# Nanobody variants against a bacterial URI domain-containing putative endonuclease

Target sequence: MPENSFPWFVYILRCKDNSLYTGITTNPDQRLLEHNHSTKGAKYTRGRRPVYLVYIEQQDSRSLASSREYAIKRLNRTDKEALIRDFEFSKI

Starting nanobody, numbered sequentially along its chain: QVQLQESGGGLVQPGGSLRLSCAASGFTISDSATSWVRQAPGEGREWVSYILRIDGLTYYADSVKGRFTIARDNVKNTLYLLMDSLKSDDTAVYYCARHRTSLEVDSDSPANVVWGQGTQVTVSS

Modelled complex:
Amino acid sequence: MPENSFPWFVYILRCKDNSLYTGITTNPDQRLLEHNHSTKGAKYTRGRRPVYLVYIEQQDSRSLASSREYAIKRLNRTDKEALIRDFEFSKI
Amino acid sequence: QVQLQESGGGLVQPGGSLRLSCAASGFTISDSATSWVRQAPGEGREWVSYILRIDGLTYYADSVKGRFTIARDNVKNTLYLLMDSLKSDDTAVYYCARHRTSLEVDSDSPANVVWGQGTQVTVSS
Repeated sequence: MPENSFPWFVYILRCKDNSLYTGITTNPDQRLLEHNHSTKGAKYTRGRRPVYLVYIEQQDSRSLASSREYAIKRLNRTDKEALIRDFEFSKI
Repeated sequence: QVQLQESGGGLVQPGGSLRLSCAASGFTISDSATSWVRQAPGEGREWVSYILRIDGLTYYADSVKGRFTIARDNVKNTLYLLMDSLKSDDTAVYYCARHRTSLEVDSDSPANVVWGQGTQVTVSS
């Protein structure tokens, strides 16, 4: 599948133990299903199920999504929670 | 058995409006993420808009934000693209696409996408 045909998404999951996981995908619905129910999820989330999608943003390429993923992973917890809170408010 | 049928394309002047339709069969439109993608002559496919199954959130390419609206009608099982303020750069074949979910495929498999046949939009003075 051409990388340019669909957007990339950067997302944050909240795990059962209240930890946060950041990833990228072209199919968030499928990726969430994998994290909760498949061996194709991540080792981190597999031991912390169920996980919930708490943040998502679009990016125009895998490279931009990867750069944004890295930036989010480097945020402290307070700033990650601010992203999540602002996202929840934007849905209203 | 999953099928998508686009319609509503045509010739329109700059500044005009069109509504594209994508009738779905073999699945319920709200049970999958769906999207619009376009292909201009001699160019690759460019995504236009995406509606996620999760929360029904909508996303748009920067080139169409504020001008295009993706929507779905669960009664008619149809996806729409409402296009306003059309420009010559919007000239393309527009395809709708369905993004399937299954525990038996992974998220980057090309088998996850079912395409319609396309409908031509031409914006010219």

All structures and shifts in binding described here were computed by a model, and none was measured.

## 1. L103N and D106G

Changing the binder's CDR3 with L103N and D106G left predicted binding about the same. L103 had rested against target L33 and H37, while D106 had grazed the target. Neither replacement made a steady contact, so those interactions seemed dispensable in this pairing. The starting design remained the running best.

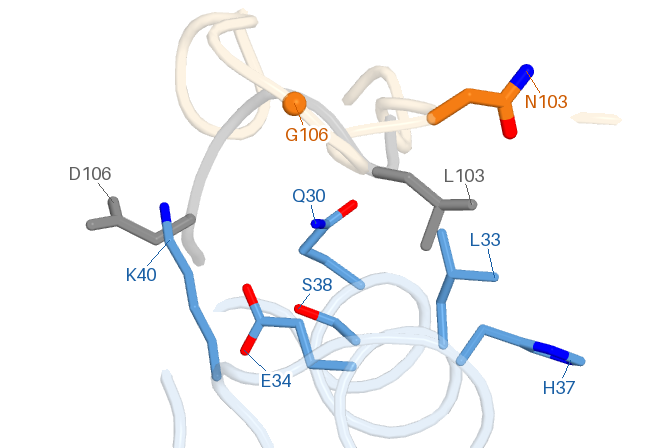
L103N and D106G near target L33, H37 and K40, with old side chains gray, new ones orange and target residues blue. In every panel, a dashed line is a polar contact in that particular model; the description keeps to bonds found in a majority of the models.

## 2. L52G and S102N

The mutant with L52G in CDR2 and S102N in CDR3 was predicted to bind more weakly. L52 had leaned on target P28, and S102 had formed a backbone hydrogen bond to target Q30. No reliable pose emerged, but glycine plausibly sacrificed nonpolar packing against the proline.

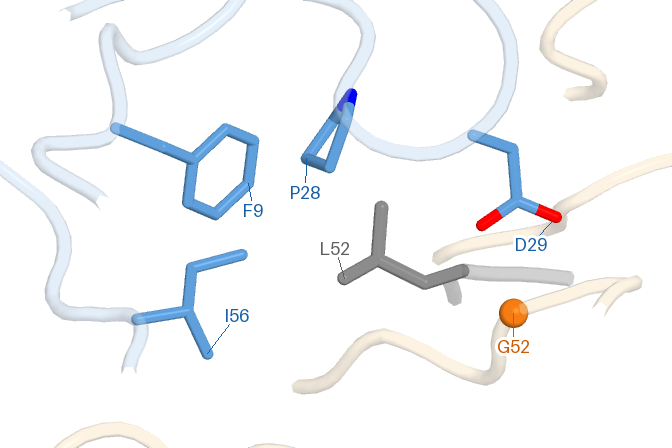
L52G beside target F9, P28, D29 and I56.

## 3. Y59D and L103K

For Y59D in CDR2 and L103K in CDR3, the predicted effect was strongly negative. Y59 had lain against target F9 and Q58, and L103 against target L33 and H37. The mutant could not be placed confidently, though charges probably suited these partly nonpolar patches poorly.

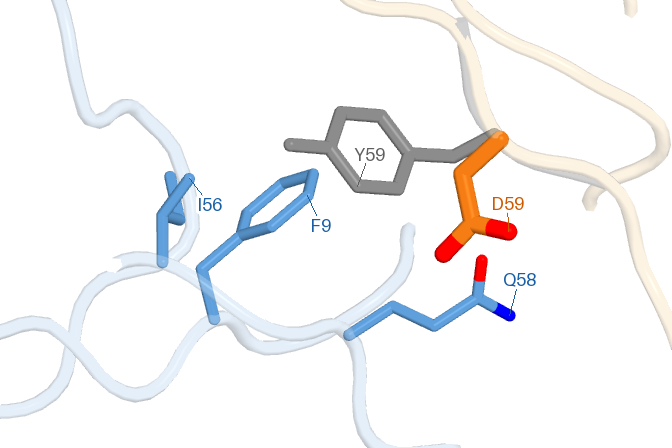
Y59D laid onto the earlier pose, near target F9, I56 and Q58.

## 4. L52F and R100P

Combining L52F in CDR2 with R100P in CDR3 had a negative predicted effect. F52 reached beyond target P28 to D29 and I56, and P100 gained a backbone hydrogen bond to target N27. However, binder I54 lost its backbone hydrogen bond to target D29, and binder D55 its salt bridge to target K91. The larger ring may have displaced its neighbours.

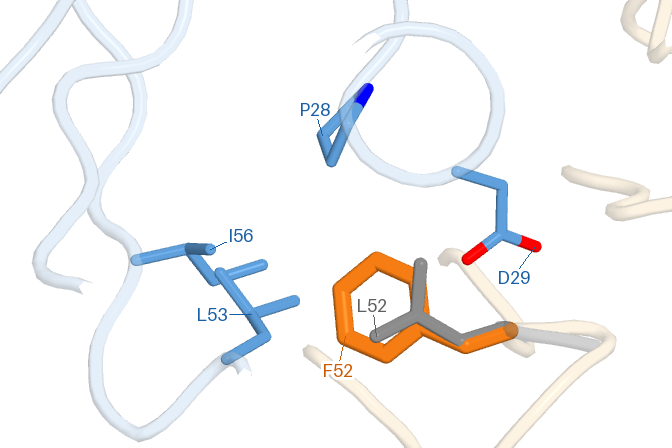
L52F near target P28, D29 and I56, with the old binder laid onto the new pose.

## 5. Y50A and Y59L

With Y50A and Y59L in CDR2, the nanobody was predicted to bind far more weakly. Y50 had covered target F6, P7 and F9, and Y59 had also met target F9. Removing both rings probably dismantled an aromatic cluster, although there was no dependable structure to check.

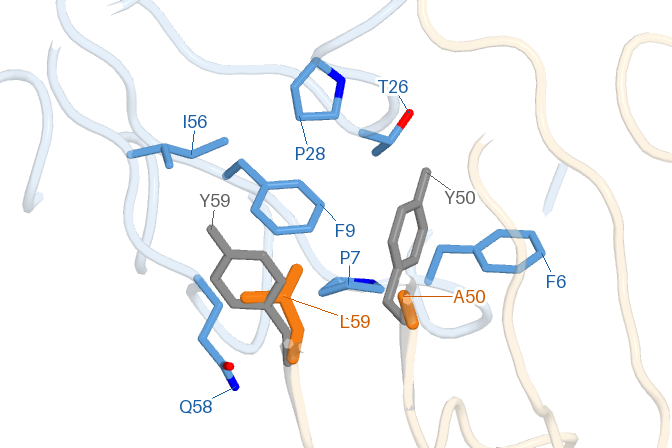
Y50A and Y59L laid onto the earlier pose, near target F6, P7, F9 and Q58.

## 6. A33G and V105G

The mutant carrying A33G in CDR1 and V105G in CDR3 was predicted to bind more tightly and became the running best. Position 33 still only brushed target D29, and position 105 kept its backbone hydrogen bond to target Q30. These contacts did not explain the gain.

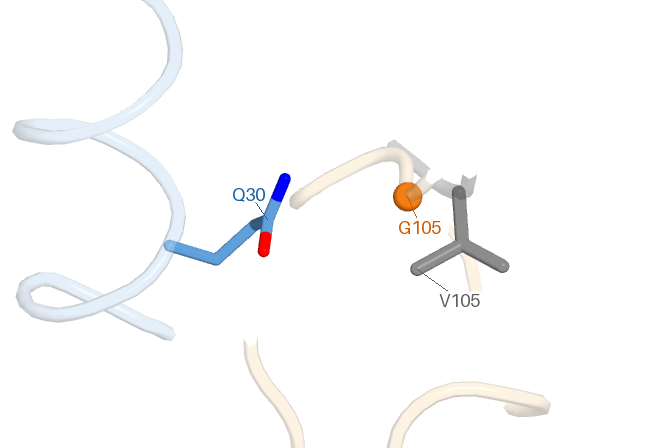
V105G beside target Q30.

## 7. S102L and S107R

The predicted effect of the CDR3 changes S102L and S107R was negative. Position 102 kept its backbone hydrogen bond to target Q30. S107 had nestled against target Q30 and R31 while hydrogen bonding to target E34. Arginine instead formed a salt bridge with that glutamate but approached the positive target R31, so repulsion and lost hydrogen bonds may have outweighed the attraction.

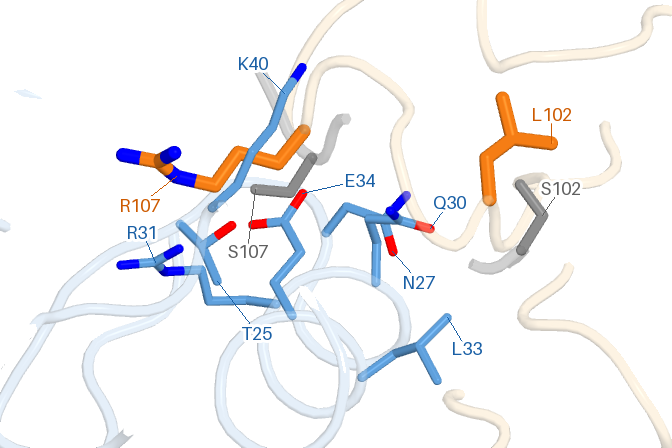
S107R and S102L near target Q30, R31 and E34.

## 8. S32R and L52A

Pairing S32R in CDR1 with L52A in CDR2 had a strongly negative predicted effect, and the pose was uncertain. S32 had only skimmed target D29, so reduced packing from position 52 onto target P28 was a plausible cause, though the arginine could have contributed.

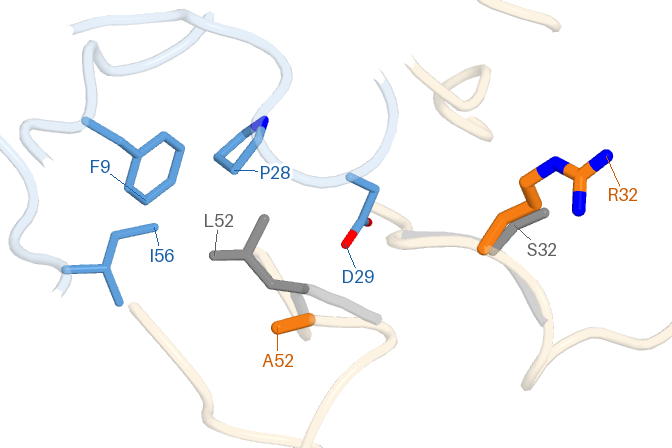
L52A and S32R laid onto the earlier pose, near target P28 and D29.

## 9. S32D and R100P

With S32D in CDR1 and R100P in CDR3, the binder was predicted to bind more tightly, and both changes joined the running best. Neither residue engaged the target closely. The binder's framework gained backbone hydrogen bonds from R45 and W47 to target N4, while losing some contact with target S5 and F6. Any benefit was probably indirect, perhaps through proline stiffening CDR3.

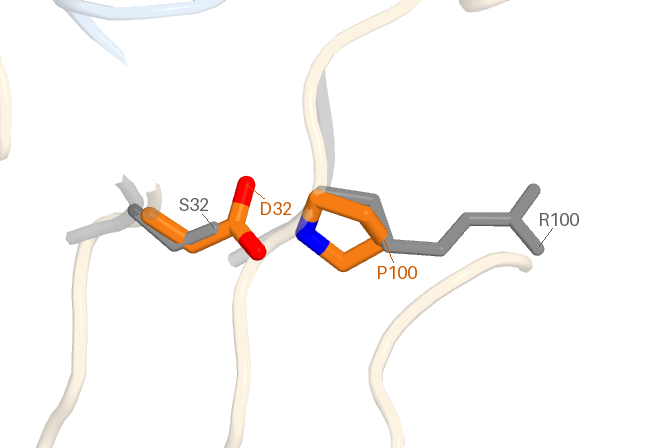
R100P and S32D, with no target residue close enough to draw.

## 10. L103D and D106N

The CDR3 mutant with L103D and D106N was predicted to bind much more weakly. D103 gave up the leucine's packing against target L33 and H37. N106 removed a negative charge near target E34 but no longer rested on target K40. These packing losses, along with the loss of framework bonds to target N4, may have outweighed any electrostatic relief.

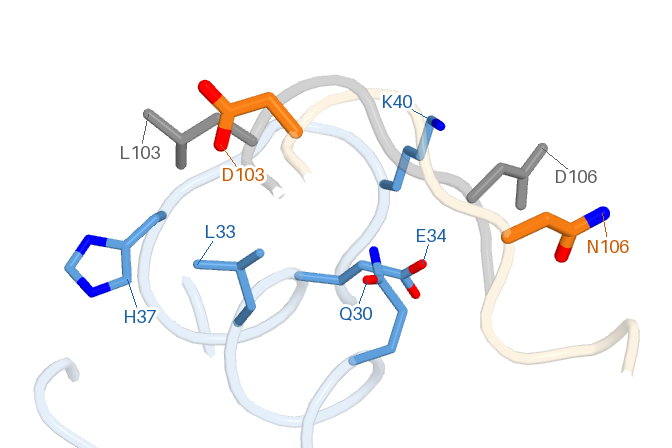
D106N and L103D near target L33, E34, H37 and K40.

## 11. L52R and T101V

L52R in CDR2 and T101V in CDR3 had a large negative predicted effect. L52 had contacted target P28 and D29, and T101 target D29 and Q30. No trustworthy pose was obtained. Because valine resembles threonine in size, the long, charged arginine was the likelier cause.

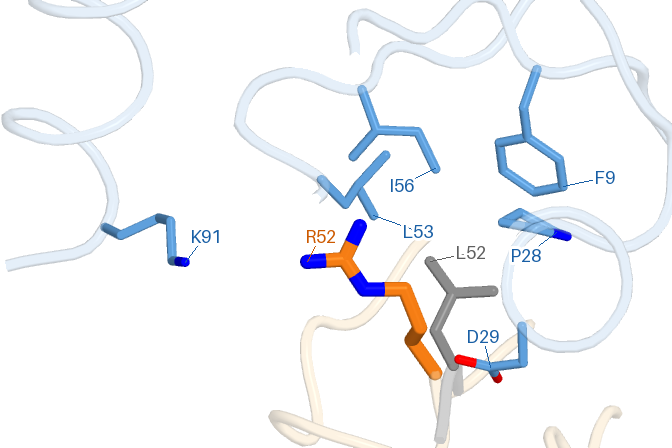
L52R among target F9, P28, D29 and I56.

## 12. T101L and G105L

Carrying T101L and G105L in CDR3, the nanobody was predicted to bind more weakly. L101 extended to target L33, and L105 retained backbone hydrogen bonds to target Q30 and K40. The local contacts offered no explanation, although framework packing against target E3 and N4 was lost.

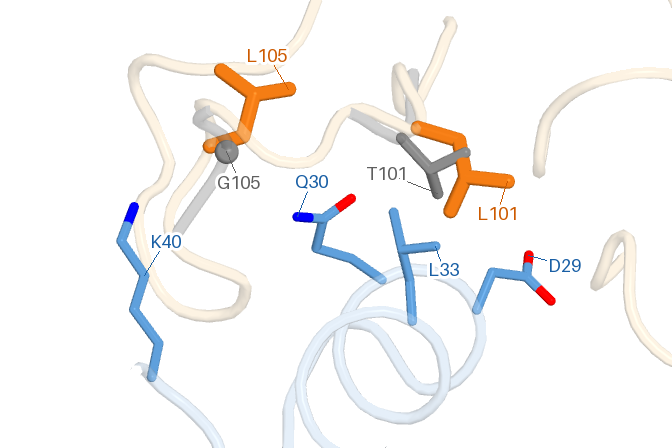
T101L and G105L near target D29, Q30, L33 and K40.

## 13. L103Q and S107N

For L103Q and S107N in CDR3, the predicted effect was strongly negative. Q103 made no lasting contact, and N107 lost the serine's hydrogen bonds to target E34. The pose shifted and the framework bonds to target N4 disappeared, suggesting that disturbing this loop unsettled the wider interface.

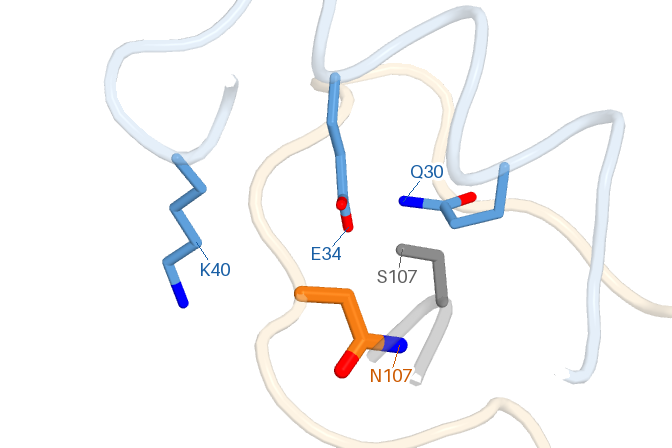
S107N near target Q30, E34 and K40, with the old binder laid onto the new pose.

## 14. G56D and T101L

The mutant with G56D in CDR2 and T101L in CDR3 was predicted to bind more tightly and became the running best. Position 56 had no steady contact before or after. L101 kept contact with target D29 and Q30 and added nonpolar packing against target L33. Binder V37 and Y50 regained target F6, while framework bonds to target N4 were lost. Neither change could be credited alone.

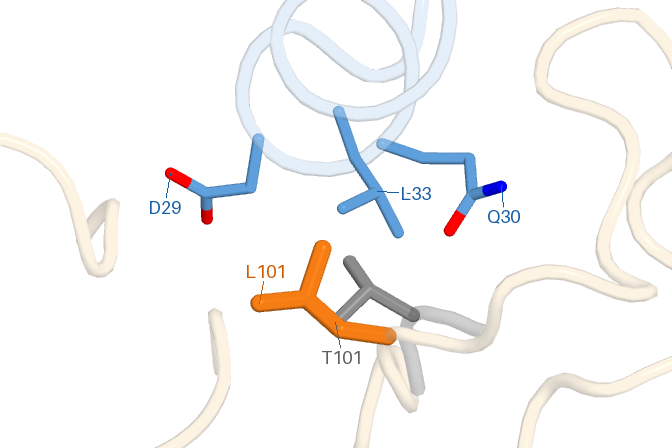
T101L beside target D29, Q30 and L33.

## 15. R53A and L101T

R53A in CDR2 with L101T in CDR3 had an essentially neutral predicted effect, so the running best stood. A53 preserved the packing and backbone hydrogen bond to target D29, suggesting that the long side chain was unnecessary. T101 no longer reached target L33, which cast doubt on that contact's importance.

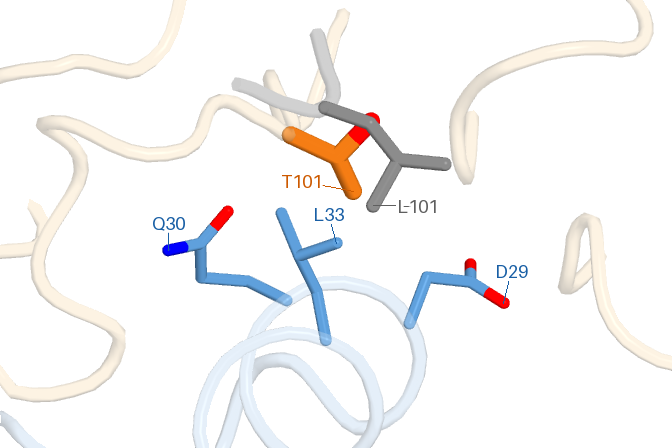
L101T beside target D29, Q30 and L33.

## 16. D55L and S107R

With D55L in CDR2 and S107R in CDR3, the binder was predicted to bind far more weakly. L55 still touched target K91 but could not form a salt bridge. R107 lost the serine's hydrogen bonds to target E34, and binder G105 its backbone bond to target Q30. Losing polar anchors in both loops probably compounded the damage.

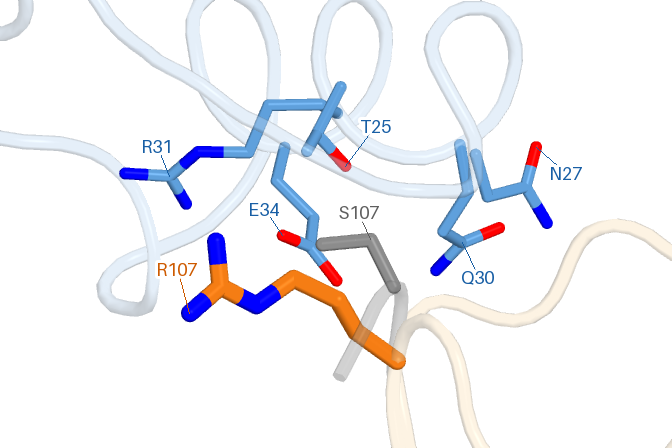
S107R near target Q30, R31 and E34.

## The overall best design

Mutant 14 ranked highest and was predicted to bind far more tightly than the start. It carried S32D, A33G, G56D, R100P, T101L and V105G.

Its sequence: QVQLQESGGGLVQPGGSLRLSCAASGFTISDDGTSWVRQAPGEGREWVSYILRIDDLTYYADSVKGRFTIARDNVKNTLYLLMDSLKSDDTAVYYCARHPLSLEGDSDSPANVVWGQGTQVTVSS

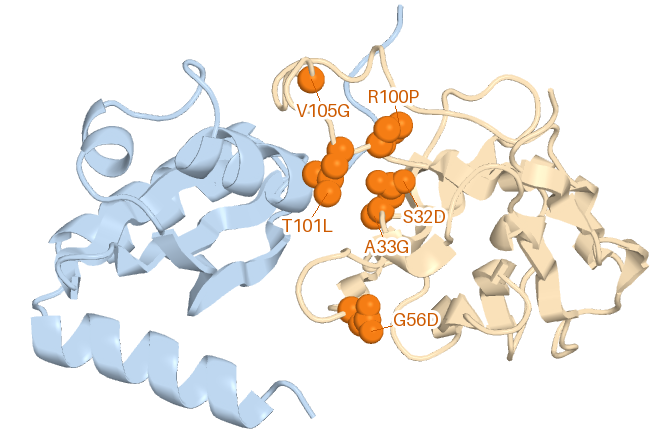
The final complex, with the target pale blue, the binder pale orange and side chains that differ from the start as orange spheres.

## What the target wants from a binder

Because changes came in pairs, preferences at single positions were inferences. The predictions favored aromatic side chains at binder positions 50 and 59, which joined framework W47 around target F6, P7 and F9. They favored a medium-sized nonpolar residue at 52 against target P28: every mutant replacing that leucine, whether with something smaller, bulkier or charged, fared worse.

Along the target helix, binder positions 53, 54, 102 and 105 supplied backbone hydrogen bonds to target D29 and Q30. The predictions favored small, polar serine at 107 beside target E34 and, less clearly, an acid at 55 beside target K91. Leucine was the safer choice at 103, although asparagine was tolerated alongside D106G.

The predicted gains preserved this core while altering the loops around it. The changes to avoid were removing the tyrosine rings, resizing residue 52, putting a charge at 103 and enlarging residue 107.